Target, an antibiotic biosynthesis monooxygenase from Alphaproteobacteria: MIIVNGKIETGTAEDIERVSAALRARMERTRQEPGCIDYSFAIEVGAPNVMHVLEKWESEDALNTHLQVPDEAFSQAIATANVKSASIIAYTATGERVLR

Starting antibody Fv, numbered sequentially along each chain: VH: QVQLTESGPGLVAPSQSLSITCTVSGFSLTDDFVHWVRQPPGKGLEWLVVILQIDKAYYNSALKSRLSISKDNSKSQVFLKMNSLQTDDTAMYYCARLNTMQYWGQGTTLTVSS VL: DIELTQSPATLSVTPGDSVSLSCRASQSVRSKLHWYQQKSHESPRLLIKYASELASGIPSRFSGSGSGTDFTLSINSVETEDFGMYFCQQALYTRLTFGGGTKLEIK

Predicted complex (target, then binder):
């Protein structure tokens, strides 16, 4: 299982709000991709110009396949979000356990 | 409007090959992916294969050695080939869009009979 | 591959009854489970997506619940148009699977 954590900082909170429809559309499409377990965007509490992406993929093949799929509508929308920094990192998980 | 339409030979002899086509409209094969699903008479649904937006496919493990899938994005067509047909391959063959299969074709019947 | 076991195979009811249909997965499919209705000579129709989300245009008498390995489709006050086949489908893994189906028929 692959976990992806991303942290994305925009210029302002309005930059994220402006692209929220594209973010919702991205989540809906990506959640249908083979091997996508979870795909979510979240706003950081106390930093409304900072969002996180959390992804879970069945395998590295599923993630690599996703990365090859073009999404021009999403790319064009994100180009208007005034992104100042982005860090997106994948981790290989050997297991999970339920804590609650 | 999203539409999918299957077409095929109807009747095929045992040991021959099936070739069936799914023609799509209302979406692009570069944006969305298409599944093939079959249903033997009076039986349940069996997933066969998916072809992705990129040139990649995932096959039903039990049928993988007999199946191949391809597409022509410019013609909006998906092609399924199945080799070494037997009478138990007699079924209705459907194509469907995406993993939450809201849009299905009407199906095409294949009969495998000597 | 993931096996989906539906029970019962056949369920005979009178219109107005409320019913529950079961789908059990051989391993966790999380919430990536969808339900379909199929009437005679028709293509399948999506009812429930992601275990519990009602598909567009589906009457509110249909509902879904469950996660992991155990899932339920419920029909509150069955109507005559509801008779037919019901299938569950997992979509978590790269290879999809369907359950064997439950036939809902008039008693």
């Amino acid at each position: 299982m692959i976990i992806v954590n991303g942290k994305i900082e925009t210029g302002t909170a309005e930059d994220i709000e402006r692209v929220s429809a594209a973010l919702r559309a991205r989540m809906e499409r990506t959640r249908q991709e083979p091997g996508c377990i979870d795909y979510s965007f979240a706003i950081e509490v106390g930093a409304p110009n900072v969002m996180h992406v959390l992804e879970k993929w069945e395998s590295e093949d599923a993630l690599n396949t996703h990365l090859q799929v073009p999404d021009e509508a999403f790319s064009q929308a994100i180009a208007t979000a005034n992104v100042k920094s982005a860090s997106i990192i994948a981790y290989t998980a050997t297991g999970e356990r339920v804590l609650r | 409007q999203v539409q999918l339409t299957e077409s095929g030979p109807g009747l095929v002899a045992p040991s021959q090959s099936l070739s069936i086509t799914c023609t799509v409209s209302g979406f692009s094969l570069t944006d969305d992916f298409v599944h093939w699903v079959r249903q033997p008479p009076g039986k349940g649904l069996e997933w066969l294969v998916v072809i992705l937006q990129i040139d990649k496919a995932y096959y039903n493990s039990a049928l993988k050695s007999r199946l191949s899938i391809s597409k022509d994005n410019s013609k909006s067509q998906v092609f399924l080939k199945m080799n070494s047909l037997q009478t138990d391959d007699t079924a209705m063959y459907y194509c469907a869009r995406l993993n939450t299969m809201q849009y299905w074709g009407q199906g095409t019947t294949l009969t495998v009979s000597s | 591959d993931i096996e989906l076991t539906q029970s019962p195979a056949t369920l005979s009811v009178t219109p107005g009854d409320s019913v529950s249909l079961s789908c059990r997965a051989s391993q966790s499919v999380r919430s990536k489970l969808h339900w379909y209705q199929q009437k005679s000579h028709e293509s399948p129709r999506l009812l429930i997506k992601y275990a519990s989300e009602l598909a567009s245009g589906i009457p509110s008498r249909f509902s879904g619940s469950g996660s992991g390995t155990d899932f339920t489709l419920s029909i509150n006050s069955v109507e005559t148009e509801d008779f037919g086949m019901y299938f569950c489908q997992q979509a978590l893994y790269t290879r999809l699977t369907f359950g064997g189906g439950t036939k809902l028929e008039i008693k």

All structures and binding outcomes here are computed predictions, not measurements.

With heavy-chain F33V and light-chain Y93R in place, predicted binding rises. In CDR-H1, valine gives up phenylalanine's contacts with target Gln32 and Glu33 but keeps Pro34, which heavy-chain Val50 now also touches. In CDR-L3, arginine adds a salt bridge to target Glu58, where tyrosine only packed. Either change could be responsible, and both enter the working design.

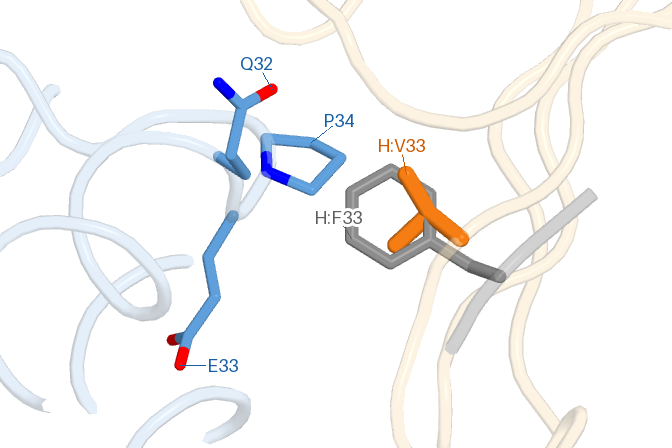
Heavy-chain F33V beside target Gln32, Glu33 and Pro34, with the old side chain gray, the new one orange and target residues blue. Dashes in these pictures mark polar contacts in a single prediction; the text follows the consensus of the predictions, so the two can differ.

After heavy-chain Q53I and Y58I, both in CDR-H2, modelled binding moves sharply downward. Gln53 lay against target Val69, while Tyr58 rested on target Pro34 and hydrogen-bonded to Asp61, a bond isoleucine cannot make. The variant has no reliable placement, so its contacts are unknown.

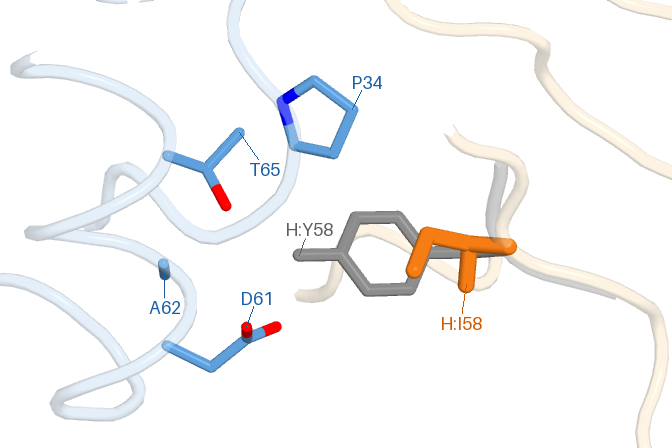
Heavy-chain Y58I, overlaid on the working design's pose, near target Pro34, Asp61, Ala62 and Thr65.

Combining heavy-chain L52W with light-chain T94S is predicted to stabilize the complex. Leucine in CDR-H2 reached only target Pro34; the broad tryptophan ring also covers Glu33, Thr65, His66 and Val69, spanning a loop and a helix. Serine in CDR-L3 preserves threonine's contacts with target Pro34 and Glu58 and adds a side-chain hydrogen bond to the latter. Both plausibly help, and both are carried forward.

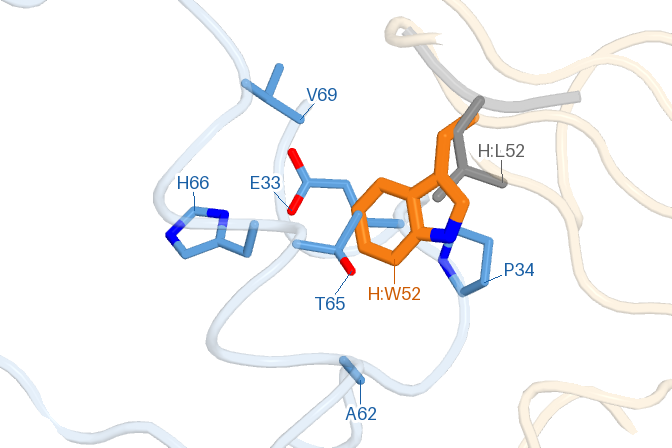
Heavy-chain L52W among target Glu33, Pro34, Ala62, Thr65, His66 and Val69.

The variant with heavy-chain D31S and light-chain R30Y shows greatly reduced predicted binding. Serine in CDR-H1 loses aspartate's salt bridge to target Arg29. Tyrosine in CDR-L1 still packs on target Ile37 and hydrogen-bonds to Glu96, but forfeits arginine's salt bridges to Asp38 and Glu96. These charge pairs seem to outweigh any relief from removing a positive charge near target Lys56.

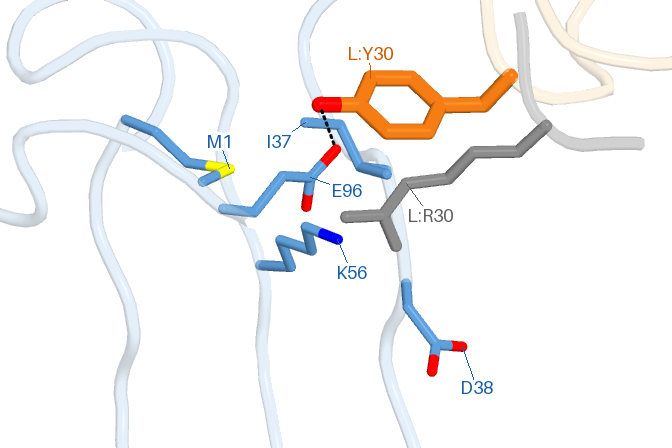
Light-chain R30Y near target Ile37, Asp38, Lys56 and Glu96.

With heavy-chain W52P and N99V, computed binding falls steeply. Proline retains only target Pro34 from the surface tryptophan covered. In CDR-H3, asparagine exchanged hydrogen bonds with target Gln32, involving the backbone of each, whereas valine merely grazes Arg31 and Gln32. Lost packing and lost polar anchoring probably both contribute.

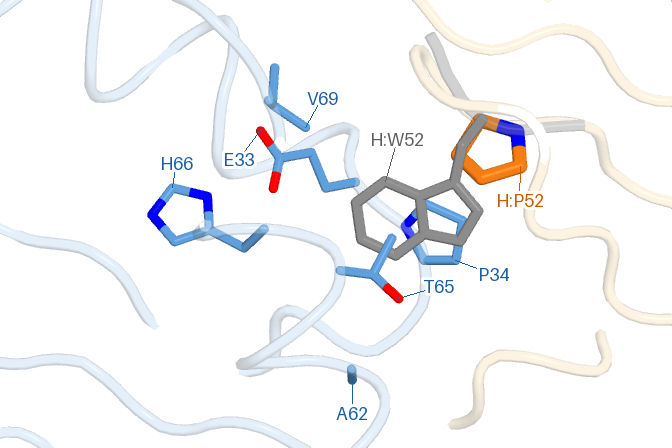
Heavy-chain W52P among target Glu33, Pro34, Thr65, His66 and Val69.

Per the model, heavy-chain I54L and Y58R send binding far below that of the working design. Leucine in CDR-H2 keeps target Gln68 but lets go of Thr65 and Val69. Arginine forms salt bridges with target Glu58 and Asp61, at the expense of tyrosine's packing on Pro34 and its hydrogen bonds to Asp61 and the Ala62 backbone. Heavy-chain Trp52 also loses some reach. Complementary charge apparently cannot make up for the poorer fit.

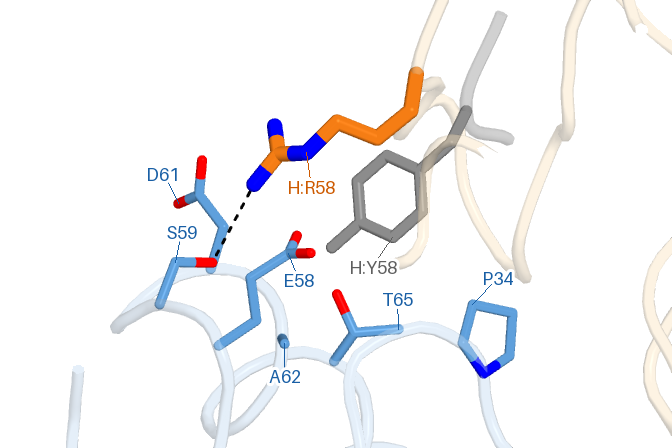
Heavy-chain Y58R near target Pro34, Glu58, Asp61 and Ala62.

The expected outcome of heavy-chain W52L, L98S and N99A is a much less stable complex. Leucine at position 52 again touches only target Pro34. In CDR-H3, serine loses leucine's contact with target Gln32, and alanine packs there without asparagine's hydrogen bonds. Each side chain shrinks and surrenders something, so the blame cannot be assigned.

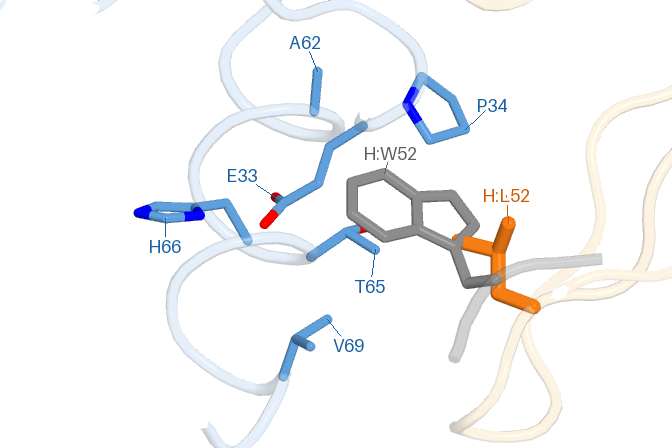
Heavy-chain W52L among target Glu33, Pro34, Thr65, His66 and Val69.

The variant carrying heavy-chain W52Y and K56L with light-chain Y50Q is predicted to bind far more weakly. Tyrosine offers a smaller ring than tryptophan, and leucine cannot reproduce lysine's salt bridge from CDR-H2 to target Asp61. The CDR-L2 change replaces a tyrosine that hydrogen-bonded to target Gln32. No dependable pose emerges to show which matters most.

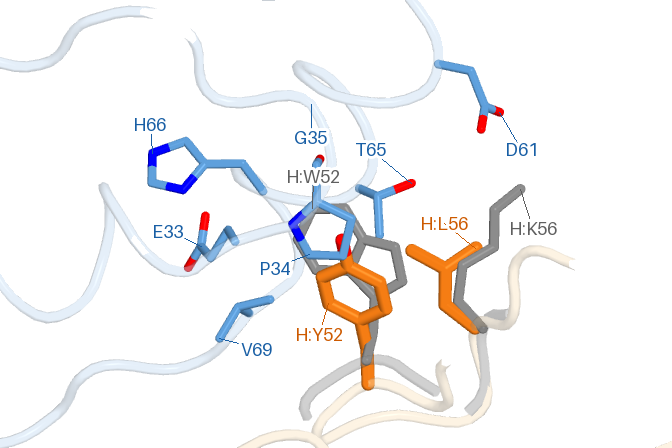
Heavy-chain W52Y and K56L, overlaid on the working design's pose, near target Pro34, Asp61, Thr65 and His66.

With heavy-chain I54V and Q102E and light-chain A91S, predicted binding rises. Valine, branched like isoleucine but shorter, holds target Gln68 and Val69 while releasing Thr65. The other positions, in CDR-H3 and CDR-L3, make no lasting contact before or after, and heavy-chain Asp31 loses its salt bridge to target Arg29. The contacts do not explain the gain. All three changes join the working design.

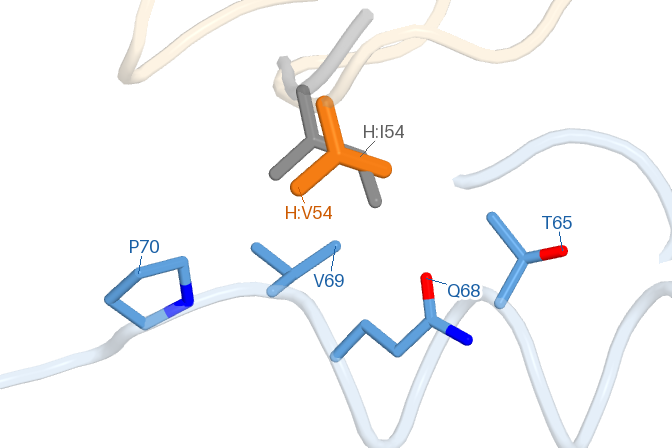
Heavy-chain I54V beside target Thr65, Gln68, Val69 and Pro70.

After heavy-chain V33S and Q53Y, modelled binding drops a long way. Tyrosine meets target Val69 as glutamine did, but serine leaves Pro34 and only brushes Gln32. Heavy-chain Val50 slips off that proline too, suggesting that the nonpolar cluster around it has loosened.

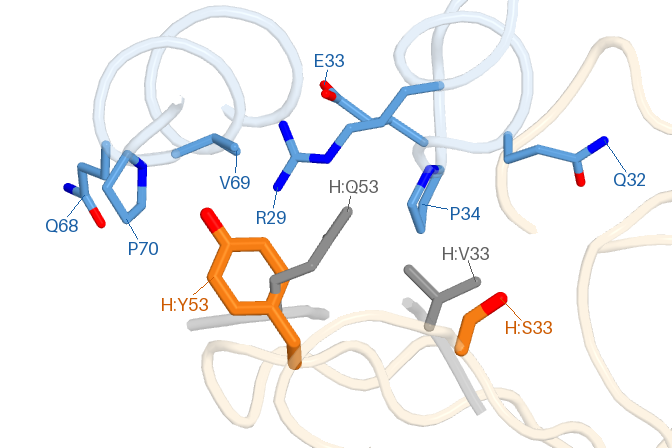
Heavy-chain Q53Y and V33S near target Gln32, Pro34 and Val69.

Heavy-chain V50I together with light-chain L92S is predicted to destabilize the complex strongly. Isoleucine in CDR-H2 stays on target Pro34, but heavy-chain Val33 loses its hold there, perhaps through crowding. In CDR-L3, small, polar serine scarcely reaches target Ile37, a hydrophobic strand residue that leucine packed against.

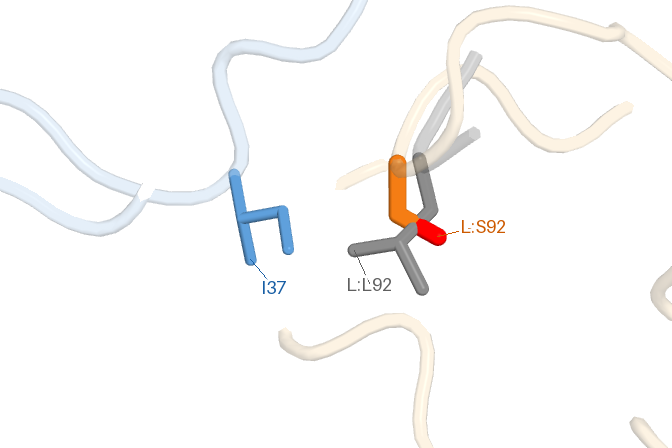
Light-chain L92S beside target Ile37.

The heavy-chain Y58F and L98E variant shows reduced predicted binding. Phenylalanine still rests on target Pro34, but without a hydroxyl it cannot hydrogen-bond to Asp61 or the Ala62 backbone. Glutamate maintains leucine's contact with target Gln32, though charge may be costly there. The decline is milder than with the variants bearing isoleucine or arginine at heavy-chain position 58, hinting that the ring itself is useful, although the accompanying changes differ.

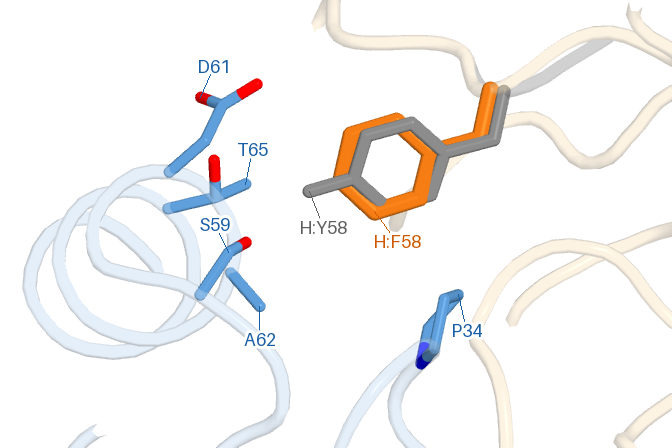
Heavy-chain Y58F near target Pro34, Asp61, Ala62 and Thr65.

With heavy-chain T100N and light-chain S94D, computed binding falls sharply. Threonine in CDR-H3 hydrogen-bonded to target Gln32 through both backbone and side chain. Aspartate puts a negative charge where serine bonded to target Glu58, so repulsion is plausible, but the model finds no trustworthy pose in which to check it.

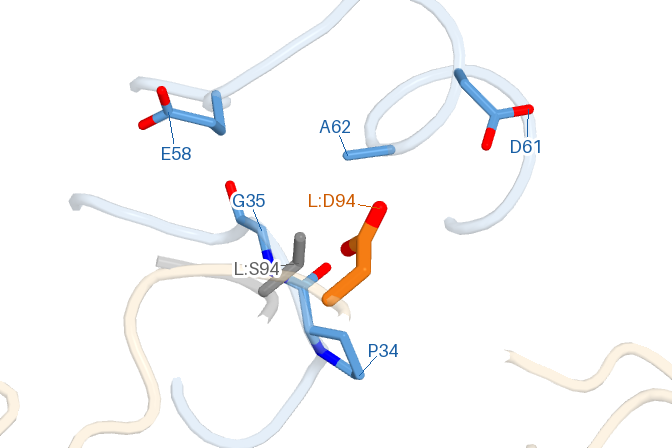
Light-chain S94D near target Pro34, Glu58 and Asp61.

Per the model, heavy-chain N99G and light-chain R93K move binding downward. Lysine keeps arginine's charge and its packing on target Glu58. Glycine, however, loses asparagine's hydrogen bonds to target Gln32, and heavy-chain Leu98 and light-chain Tyr50 also disengage from that residue. The weakened grip on this glutamine is the likelier cause.

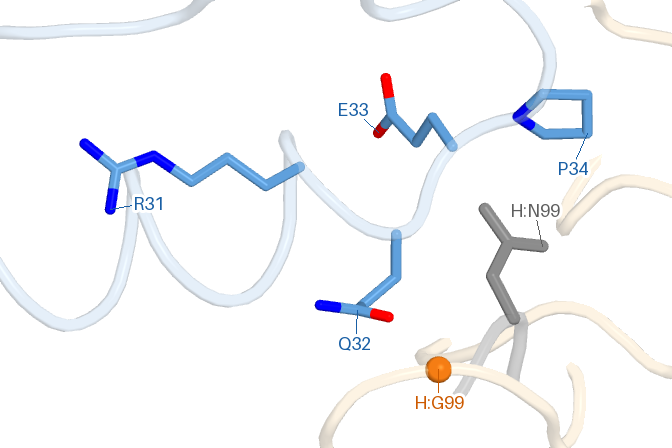
Heavy-chain N99G beside target Arg31, Gln32, Glu33 and Pro34.

The predicted outcome of heavy-chain V50M with light-chain K32R and S94Q is a greatly destabilized complex. Methionine remains on target Pro34. Arginine in CDR-L1 trades lysine's packing on target Ile37 for hydrogen bonds to the Arg31 and Cys36 backbone. Glutamine bonds to target Ser59 and Asp61 but gives up serine's contact with Pro34 and side-chain bond to Glu58. Heavy-chain Val33 and Trp52 lose packing as well, so the longer side chains may gain their bonds by disturbing the fit.

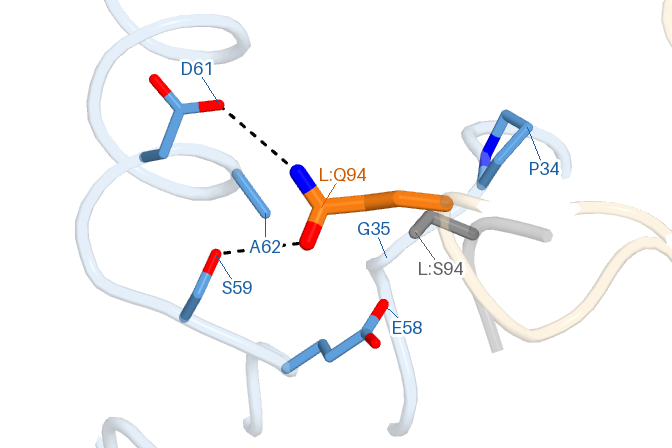
Light-chain S94Q near target Pro34, Glu58, Ser59 and Asp61.

The variant with heavy-chain Q53R, L98E and T100R shows much weaker predicted binding. Charged residues replace the glutamine that lay on target Val69 and the leucine and threonine that held target Gln32. Those uncharged partners may accommodate them poorly, but without a credible pose this remains conjecture.

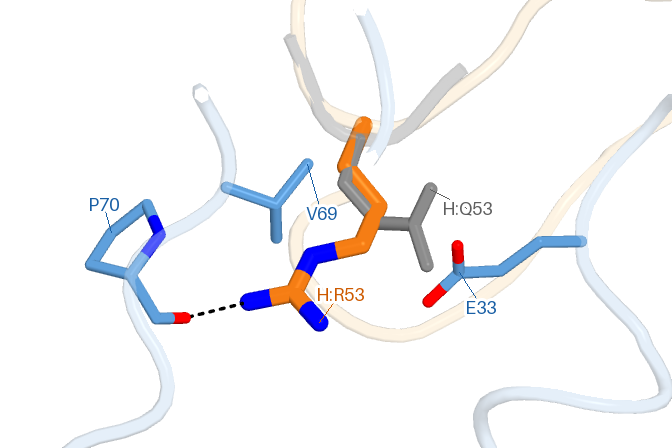
Heavy-chain Q53R near target Glu33, Val69 and Pro70.

The best design overall carries heavy-chain F33V, L52W, I54V and Q102E with light-chain A91S, Y93R and T94S. Its interface is confidently modelled, and it is predicted to bind far better than the starting antibody.

Final sequence: VH: QVQLTESGPGLVAPSQSLSITCTVSGFSLTDDVVHWVRQPPGKGLEWLVVIWQVDKAYYNSALKSRLSISKDNSKSQVFLKMNSLQTDDTAMYYCARLNTMEYWGQGTTLTVSS VL: DIELTQSPATLSVTPGDSVSLSCRASQSVRSKLHWYQQKSHESPRLLIKYASELASGIPSRFSGSGSGTDFTLSINSVETEDFGMYFCQQSLRSRLTFGGGTKLEIK

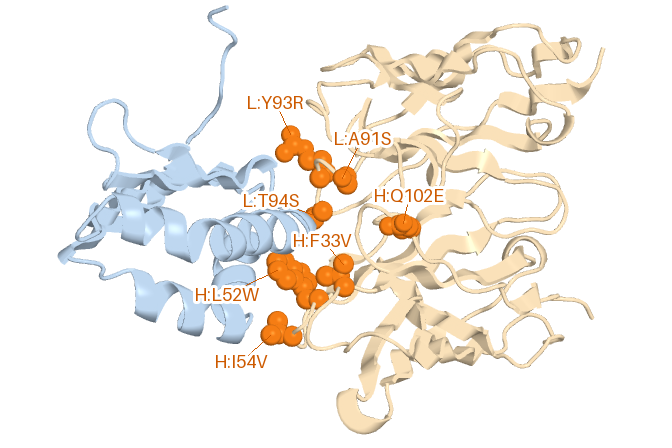
The final complex, with the target pale blue, the binder pale orange and side chains that differ from the start as orange spheres.

The predictions favor a close-fitting, largely nonpolar cradle for target Pro34, built from valines at heavy-chain positions 33 and 50, tyrosine at 58 and a tryptophan at 52 that extends to the target's Thr65–His66 helix. Beside it, heavy-chain Gln53 and a compact Val54 cover target Val69. Target Gln32 is best served by neutral hydrogen-bonding partners, heavy-chain Asn99 and Thr100 and light-chain Tyr50, with packing from heavy-chain Leu98. Target Ile37 suits a hydrophobic neighbor such as light-chain Leu92.

The target's acidic residues favor well-placed donors and positive charge: heavy-chain Lys56 and the Tyr58 hydroxyl for Asp61, light-chain Arg30 for Asp38 and Glu96, and a small light-chain Ser94 for Glu58. Light-chain Arg93 also packs on that glutamate, though its salt bridge does not persist. Since changes always come in groups, these individual preferences are inferences. On that basis, the predictions argue against shrinking heavy-chain Trp52, enlarging heavy-chain Val50, stripping hydrogen bonds from target Gln32, placing an acid beside target Glu58, or gaining polar contacts at the cost of packing around target Pro34.